# Shaping a nanobody against the helices of FlgN

The target is the flagella synthesis protein FlgN from Vibrionaceae: MSDETLTFEQQLSAQAEDVNALLDVMQAEISAIASRKATDIDALAKQKLALINAIRQRDQFLARCPELAAPSDETKEQIINIQDVLTQCHQQNENNGIALQRAQLSMHKLRNLFQEATGKSEMTYDSEGQASGSRTLGTNIKA

The starting binder is a nanobody of 113 residues: QVQLQESGGGLVQPGGSLRLSCAASGTTLRNKAMGWYRQAPGKERELVASIVTRPIIYYAESVEGRFTISRDNVKNTLYLQMNSLKPEDTAMYYCRDFRSNSWGQGTQVTVSS

Backbone model:
Amino acid sequence: MSDETLTFEQQLSAQAEDVNALLDVMQAEISAIASRKATDIDALAKQKLALINAIRQRDQFLARCPELAAPSDETKEQIINIQDVLTQCHQQNENNGIALQRAQLSMHKLRNLFQEATGKSEMTYDSEGQASGSRTLGTNIKA
Amino acid sequence: QVQLQESGGGLVQPGGSLRLSCAASGTTLRNKAMGWYRQAPGKERELVASIVTRPIIYYAESVEGRFTISRDNVKNTLYLQMNSLKPEDTAMYYCRDFRSNSWGQGTQVTVSS
């Protein structure tokens, strides 16, 4: 048995920091989507995935900690706060996904209008009606 | 109110180095996701580097291996160390606080012989 590992409290504090950083990244992501800056969206999505993976790994570790069997009142409050931030993250991530879909649909409609003004757009629309496969929020499990 | 002030830009020869600083007030930079952006003339502003947590750092492909982002929590300052500078790095550089969407006024970096 090791007494030299990170304490449960240190791991819990790190988890709180990571979930708040995830919310920070999602705020930058929604701004990038609104501005339609594809390279920024891709970069922020990679950062979001890295944070989600770190949070998931720590959650698995925390779930095995004996301190959860008889948590102090302070520990219970910390867990509730982490869960609250995670709920905000889930809501923000869903909103970001909706915003990305709407941005892609708006671009699709605008492309059809330009193609109709220049001719033959309807044939192109039927064959090429979507973005390249490099950016799909939530459908490729990147976020 | 979050305020960010960049400094450390200037004129430098190719292969040279500069360290940019971003001093923050109205917030602490501890454990906050922050980024450096740049905008070259006639180009869109682009994310160059960001620091989210200590192990989670992003660099744009064009600067990876040459630039290093770091943070000093005591001085409440974000840094961008730029080594092996190229003329293509010529741009106005901005720091950004992701949560508040606050930006600095920028610092000019010019790389020319």

The site is almost entirely helical. One stretch of the target presents the acids Glu17, Asp18 and Asp24 alongside Ala21, Val25 and Ala28, while another offers Asp40, Ala43, Leu44, Gln47 and Leu51.

Every structure and binding effect described here is a computational prediction, not a measurement. Each step mutates the parent, meaning the best design so far. Residues are numbered sequentially along each chain, without an antibody numbering scheme.

## CDR1 and CDR3 around the target's Asp24

Step 1. Is it correct to say that the A33V variant outperforms the starting design?

Result: Yes, it is predicted to bind better, and it becomes the parent. In CDR1, Val33 keeps alanine's backbone hydrogen bond to the target's Asp24, but its packing moves from that residue to Val25 and Leu44. Covering these nonpolar side chains plausibly helps. The pose also shifts: the binder's Arg30 gains a salt bridge to the target's Glu17, and framework Tyr37 replaces Leu47 as the hydrogen-bond partner of the target's Asp40.

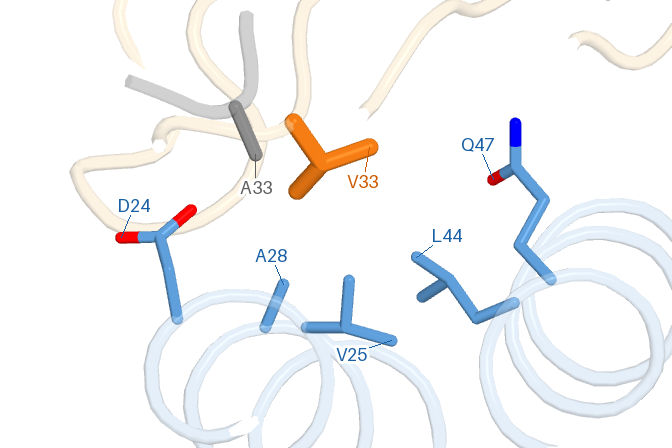
A33V, with the old side chain in gray, the new one in orange, and target residues including Asp24, Val25 and Leu44 in blue. The close-ups each come from a single predicted structure, whose polar contacts are dashed; only those that persist from model to model count as bonds in the text.

Step 2. Should R99K be avoided?

Result: Not necessarily; its predicted effect is about neutral, and the parent stays. In CDR3, Lys99 keeps arginine's contact with the target's Asp24 and its hydrogen bond to Gln27, but loses the Asp24 salt bridge. A nearby positive charge may be enough here.

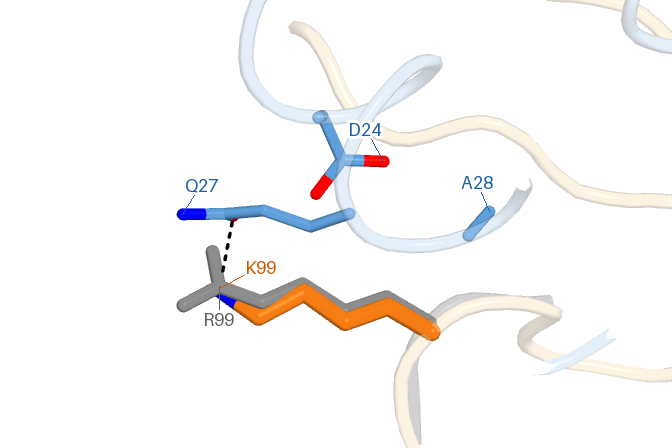
R99K beside the target's Asp24, Gln27 and Ala28.

Step 3. What happens to affinity when N31L, S50A and R99K are introduced together?

Result: Predicted affinity falls sharply, and none is kept. Binder residue 31 moves from the target's Asn20 and Ala21 to Glu17, setting a greasy leucine against an acid. Ala50 lacks the hydroxyl that bonds to the target's Gln47, and Lys99 again loses the salt bridge. Since R99K alone is neutral, suspicion falls on the other two mutations or on the combination.

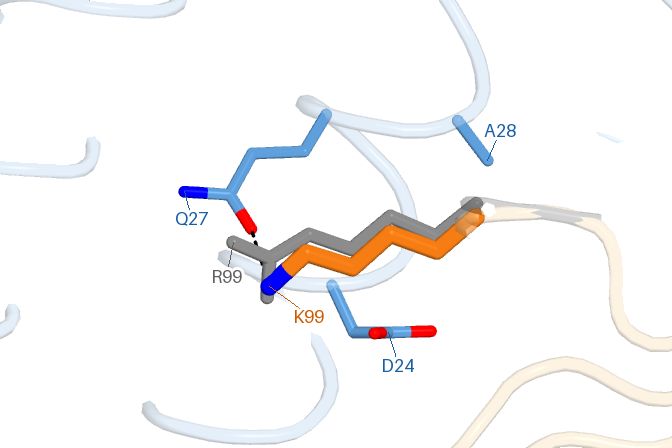
The R99K part of this step, with the target's Asp24, Gln27 and Ala28.

## The face around the target's Leu44 and Gln47

Step 4. How does Y58F affect the thermodynamic favorability of binding?

Result: It is computed to be essentially unaffected, so the parent stands. Tyrosine and phenylalanine at this CDR2 position both rest against the target's Ala43 and Gln47. This suggests that the ring does the work and the hydroxyl is dispensable.

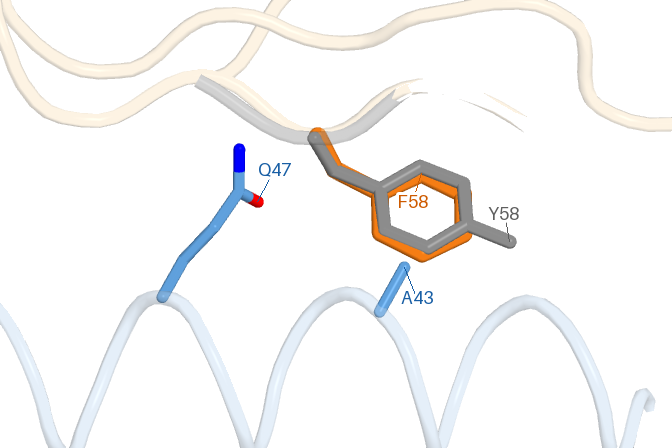
Y58F next to the target's Ala43 and Gln47.

Step 5. With S50L, does the binder become less sticky toward the target?

Result: Yes, it is predicted to be far less sticky, and Ser50 stays. This CDR2 serine hydrogen-bonds to the target's Gln47 through both backbone and side-chain contacts. Leucine gives up those bonds and reaches the target's Leu44, which the binder's Val33 stops touching. It seems to sacrifice a polar anchor merely to take over a neighbor's contact.

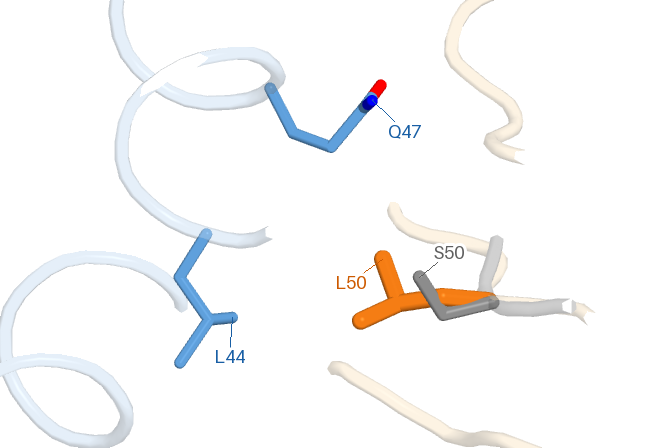
S50L with the target's Leu44 and Gln47.

Step 6. Would the binder bind better or worse after F98M?

Result: Better, by prediction, and Met98 joins Val33 in the parent. In CDR3, Phe98 lies against the target's Leu44, whereas methionine touches Asp40 as well. The binder's Val33 adds packing with the target's Asp24, and Arg99 with Ala28. A flexible chain may settle more closely than a rigid ring, although the binder's Asp97 now approaches the similarly charged Asp24.

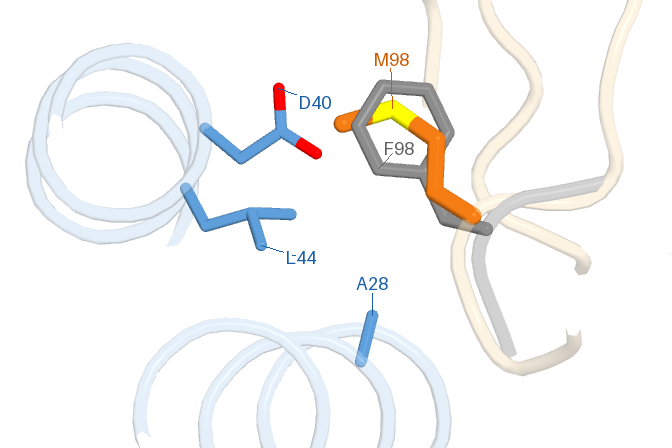
F98M among the target's Ala28, Asp40 and Leu44.

Step 7. Is it correct to say that the V33L variant outperforms the parent?

Result: No, predicted performance is on par, and Val33 remains. Leucine still meets the target's Val25 and Leu44 but loses the backbone bond to Asp24. The binder's Asp97 also moves clear of that acid, so relief from repulsion may offset lost contacts.

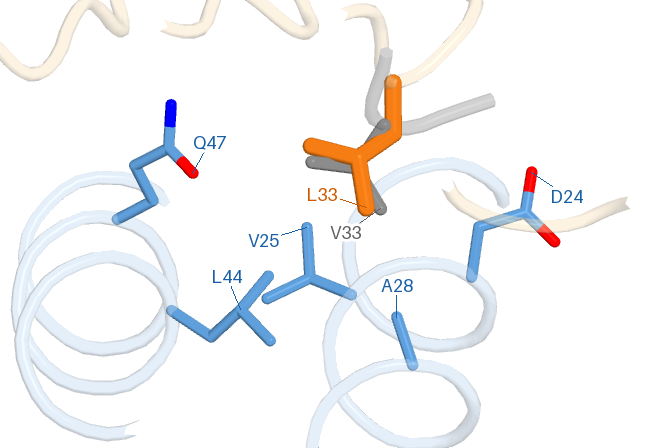
V33L facing the target's Asp24, Val25 and Leu44.

Step 8. Should the combination of V33K, I56T and R99H be avoided?

Result: Yes, predicted binding drops steeply, and the parent is retained. The variant cannot be placed reliably, so only the old contacts offer clues. Lys33 brings charge to a position facing the target's Val25 and Leu44. Thr56 shortens a side chain that covers the target's Ala50 and Leu51, and the mostly uncharged His99 replaces a salt-bridge partner of Asp24. Any of these could contribute.

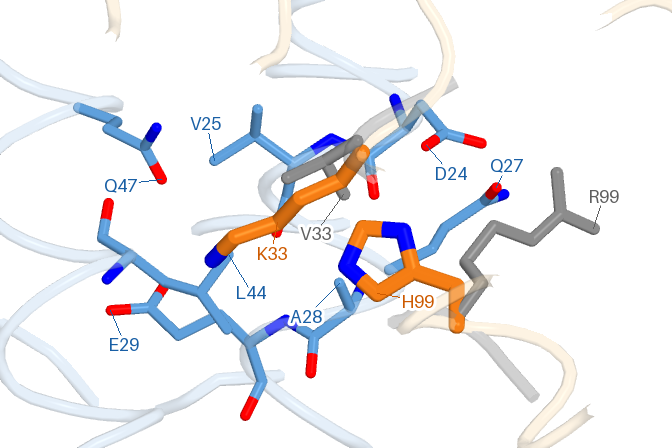
R99H and V33K laid onto the parent's pose, with target residues including Asp24, Val25, Gln27 and Leu44.

## CDR2 and its neighboring loops

Step 9. What happens to affinity when Y58K is introduced?

Result: Computed affinity falls, so Tyr58 stays. Lysine still touches the target's Ala43 and Gln47 and now reaches Lys46 too. That added contact pairs two positive side chains, and a slender lysine probably covers the helix less well than a flat ring.

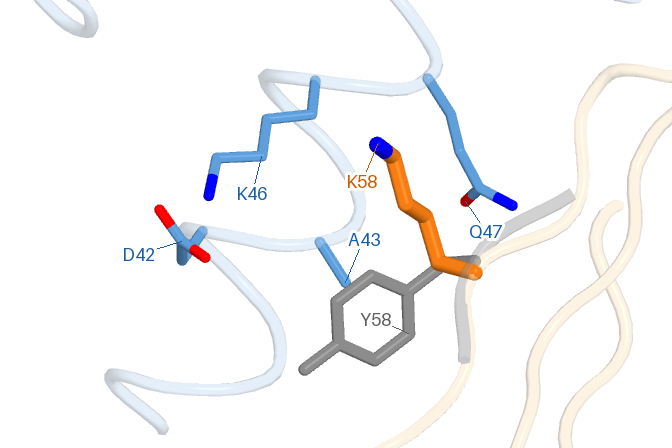
Y58K near the target's Asp42, Ala43, Lys46 and Gln47.

Step 10. How is the favorability of binding affected by K32R, T53L and Y58M?

Result: It is predicted to go down, and all three are dropped. Arg32 touches the target's Asp24 as lysine does. Leu53 presses on the target's Asp18 and Ala21, which threonine only grazes, while Met58 adds contact with the target's Lys46. Covering an acid with leucine or losing the ring at 58 could be costly, but this step cannot separate them.

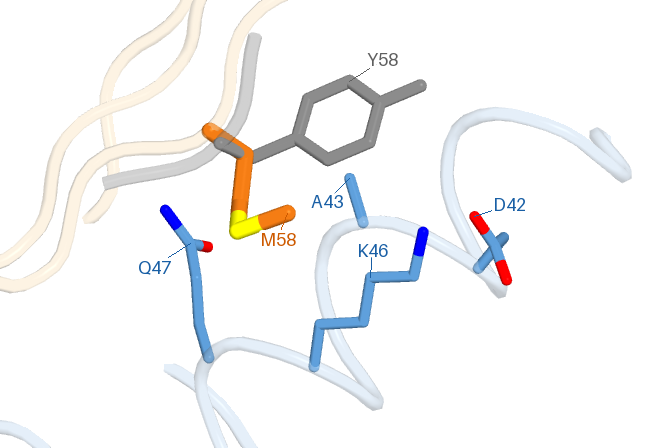
The Y58M mutation with the target's Ala43, Lys46 and Gln47.

Step 11. With I51V, V52P and Y58F, does the binder become less sticky?

Result: Yes, it is expected to be less sticky, and the parent is unchanged. Binder residue 51 hardly meets the target in either form, and Y58F alone is neutral. Pro52 keeps valine's contact with the target's Val25 but loses Gln47, and may distort CDR2, though it is not tested alone. The binder's Val33 loses its backbone bond and its Leu44 contact. New salt bridges from the binder's Arg54 to the target's Glu17 and Asp18 apparently fail to compensate.

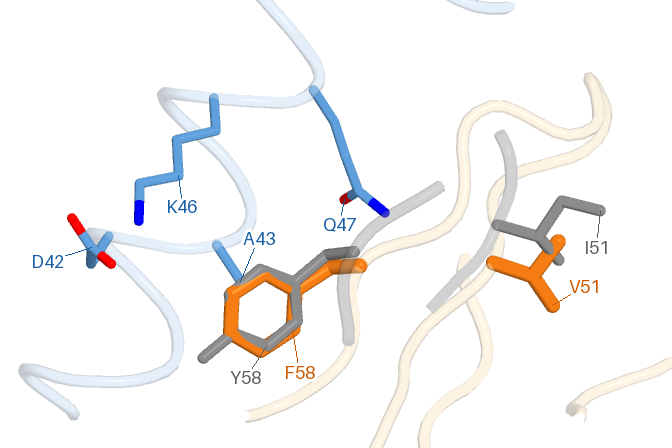
Y58F and I51V with the target's Ala43, Lys46 and Gln47.

Step 12. Would the binder bind better or worse after V33Y?

Result: Far worse, according to the prediction, so valine is kept. No dependable pose emerges to show the new contacts. Valine already sits against the target's Asp24, Val25 and Leu44, and a tyrosine ring is probably too large for that space.

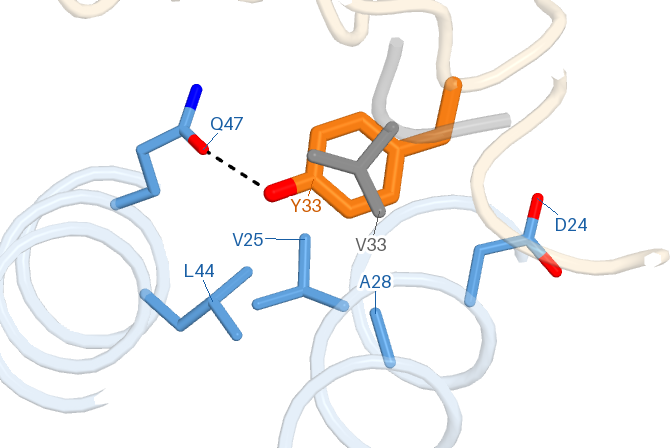
V33Y with the target's Asp24, Val25, Ala28 and Leu44.

## The loops across both helical stretches

Step 13. Does the variant carrying R30Y, S50G and R99M outperform the parent?

Result: No, it is predicted to underperform by a wide margin and is set aside. Its placement on the target is uncertain. In the parent, Arg30 and Arg99 form salt bridges with the target's Glu17 and Asp24, and the Ser50 hydroxyl bonds to Gln47. Removing these polar groups together plausibly leaves too little to orient the binder.

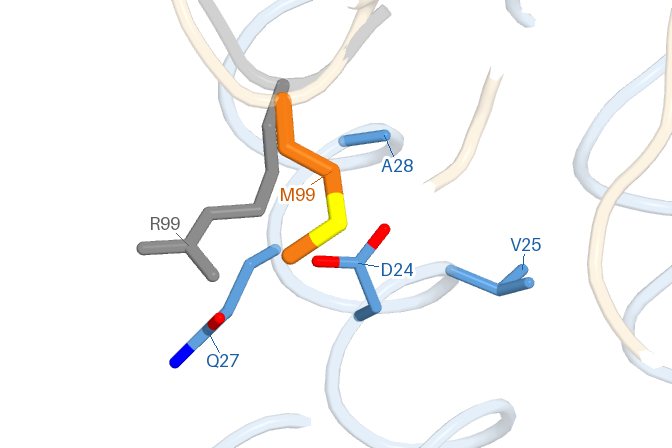
R99M laid onto the parent's pose, beside the target's Asp24, Val25, Gln27 and Ala28.

Step 14. Should the combination of T53S, Y58F and R99K be avoided?

Result: No, it boosts predicted binding, and all three enter the parent. Ser53 hydrogen-bonds to the target's Asp18, which threonine only brushes. Phe58 keeps the target's Ala43 but leaves Gln47, which gains a backbone bond with the binder's Ile56. Lys99 holds the salt bridge to the target's Asp24 while losing the Gln27 hydrogen bond. Serine is a tempting explanation, but the other two mutations were tested alone only on an earlier parent, so the credit stays with the set.

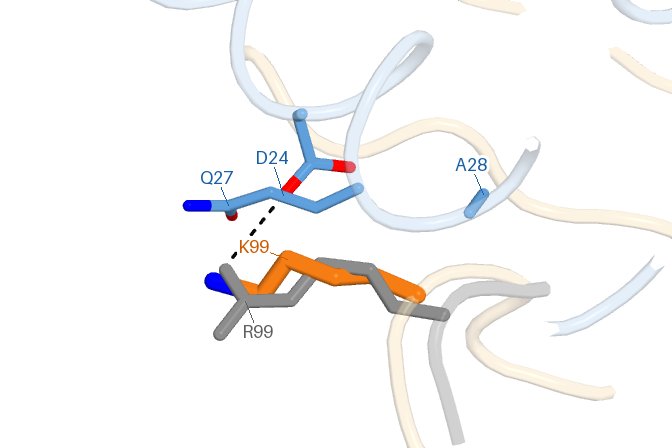
R99K from this combination, with the target's Asp24, Gln27 and Ala28.

Step 15. What happens to affinity when V52L is introduced?

Result: Modelled affinity falls a long way, and Val52 stays. Valine nestles against the target's Ala21, Val25 and Gln47. Leucine trades Ala21 for Leu51, and the binder's Ser53 loses its bond to the target's Asp18. The longer side chain may lever CDR2 out of position.

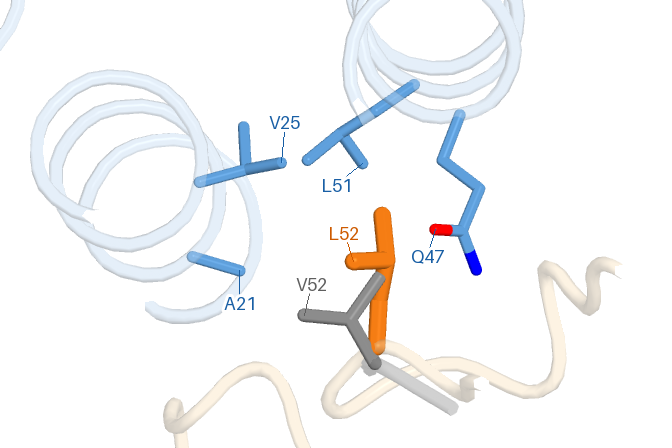
V52L among the target's Ala21, Val25, Gln47 and Leu51.

Step 16. How does V33F affect the thermodynamic favorability of binding?

Result: It is computed to go down greatly, and the parent is kept. Phenylalanine reaches the target's Ala28 and Gln47 as well as Val25 and Leu44, but loses the backbone bond to Asp24. The binder's Lys32 and Met98 also let go of the target's Asp24 and Asp40, respectively. The ring seems to act as a wedge, gaining contacts at its neighbors' expense.

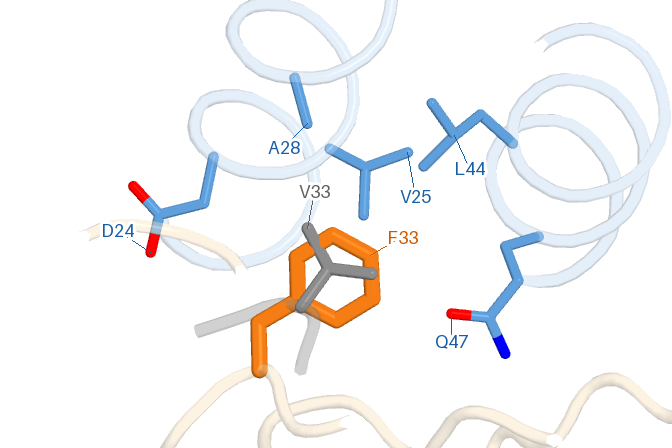
V33F with the target's Asp24, Val25, Ala28, Leu44 and Gln47.

## The whole interface

The best design carries A33V, T53S, Y58F, F98M and R99K. It is predicted to bind far better than the starting nanobody, with a confidently modelled interface.

Its sequence is: QVQLQESGGGLVQPGGSLRLSCAASGTTLRNKVMGWYRQAPGKERELVASIVSRPIIFYAESVEGRFTISRDNVKNTLYLQMNSLKPEDTAMYYCRDMKSNSWGQGTQVTVSS

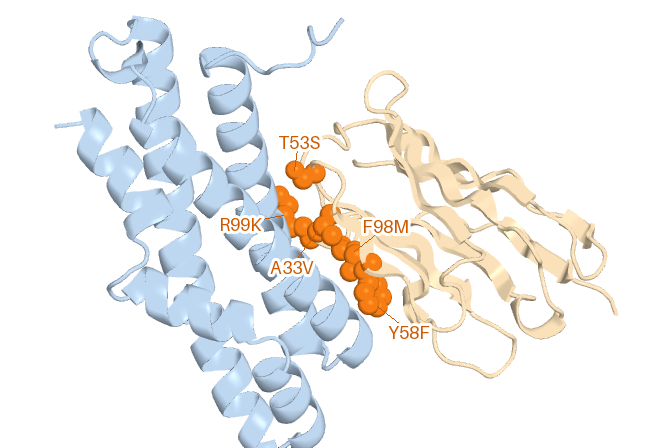
The final complex, with the target in pale blue, the binder in pale orange, and side chains that differ from the start as orange spheres.

What does FlgN want from a binder? The predictions favor modestly sized nonpolar side chains over the target's Val25 and Leu44: valine or leucine at binder position 33, valine at 52 and methionine at 98. The binder's Ile56 extends this cover to the target's Ala50 and Leu51, and either tyrosine or phenylalanine at 58 suits the target's Ala43.

Around that center, the favored design supplies polar partners. Its Ser50 bonds to the target's Gln47, Ser53 to Asp18, and Tyr37 to Asp40. Its Arg30, Arg54 and Arg96 pair with the target's Glu17, Asp18 and Asp40, respectively, while arginine or lysine at 99 serves Asp24.

The predictions argue against aromatic rings at binder position 33, leucine at 50 or 52, lysine at 58, and removing several polar anchors at once. They favor side chains that fit without disturbing the contacts of their neighbors.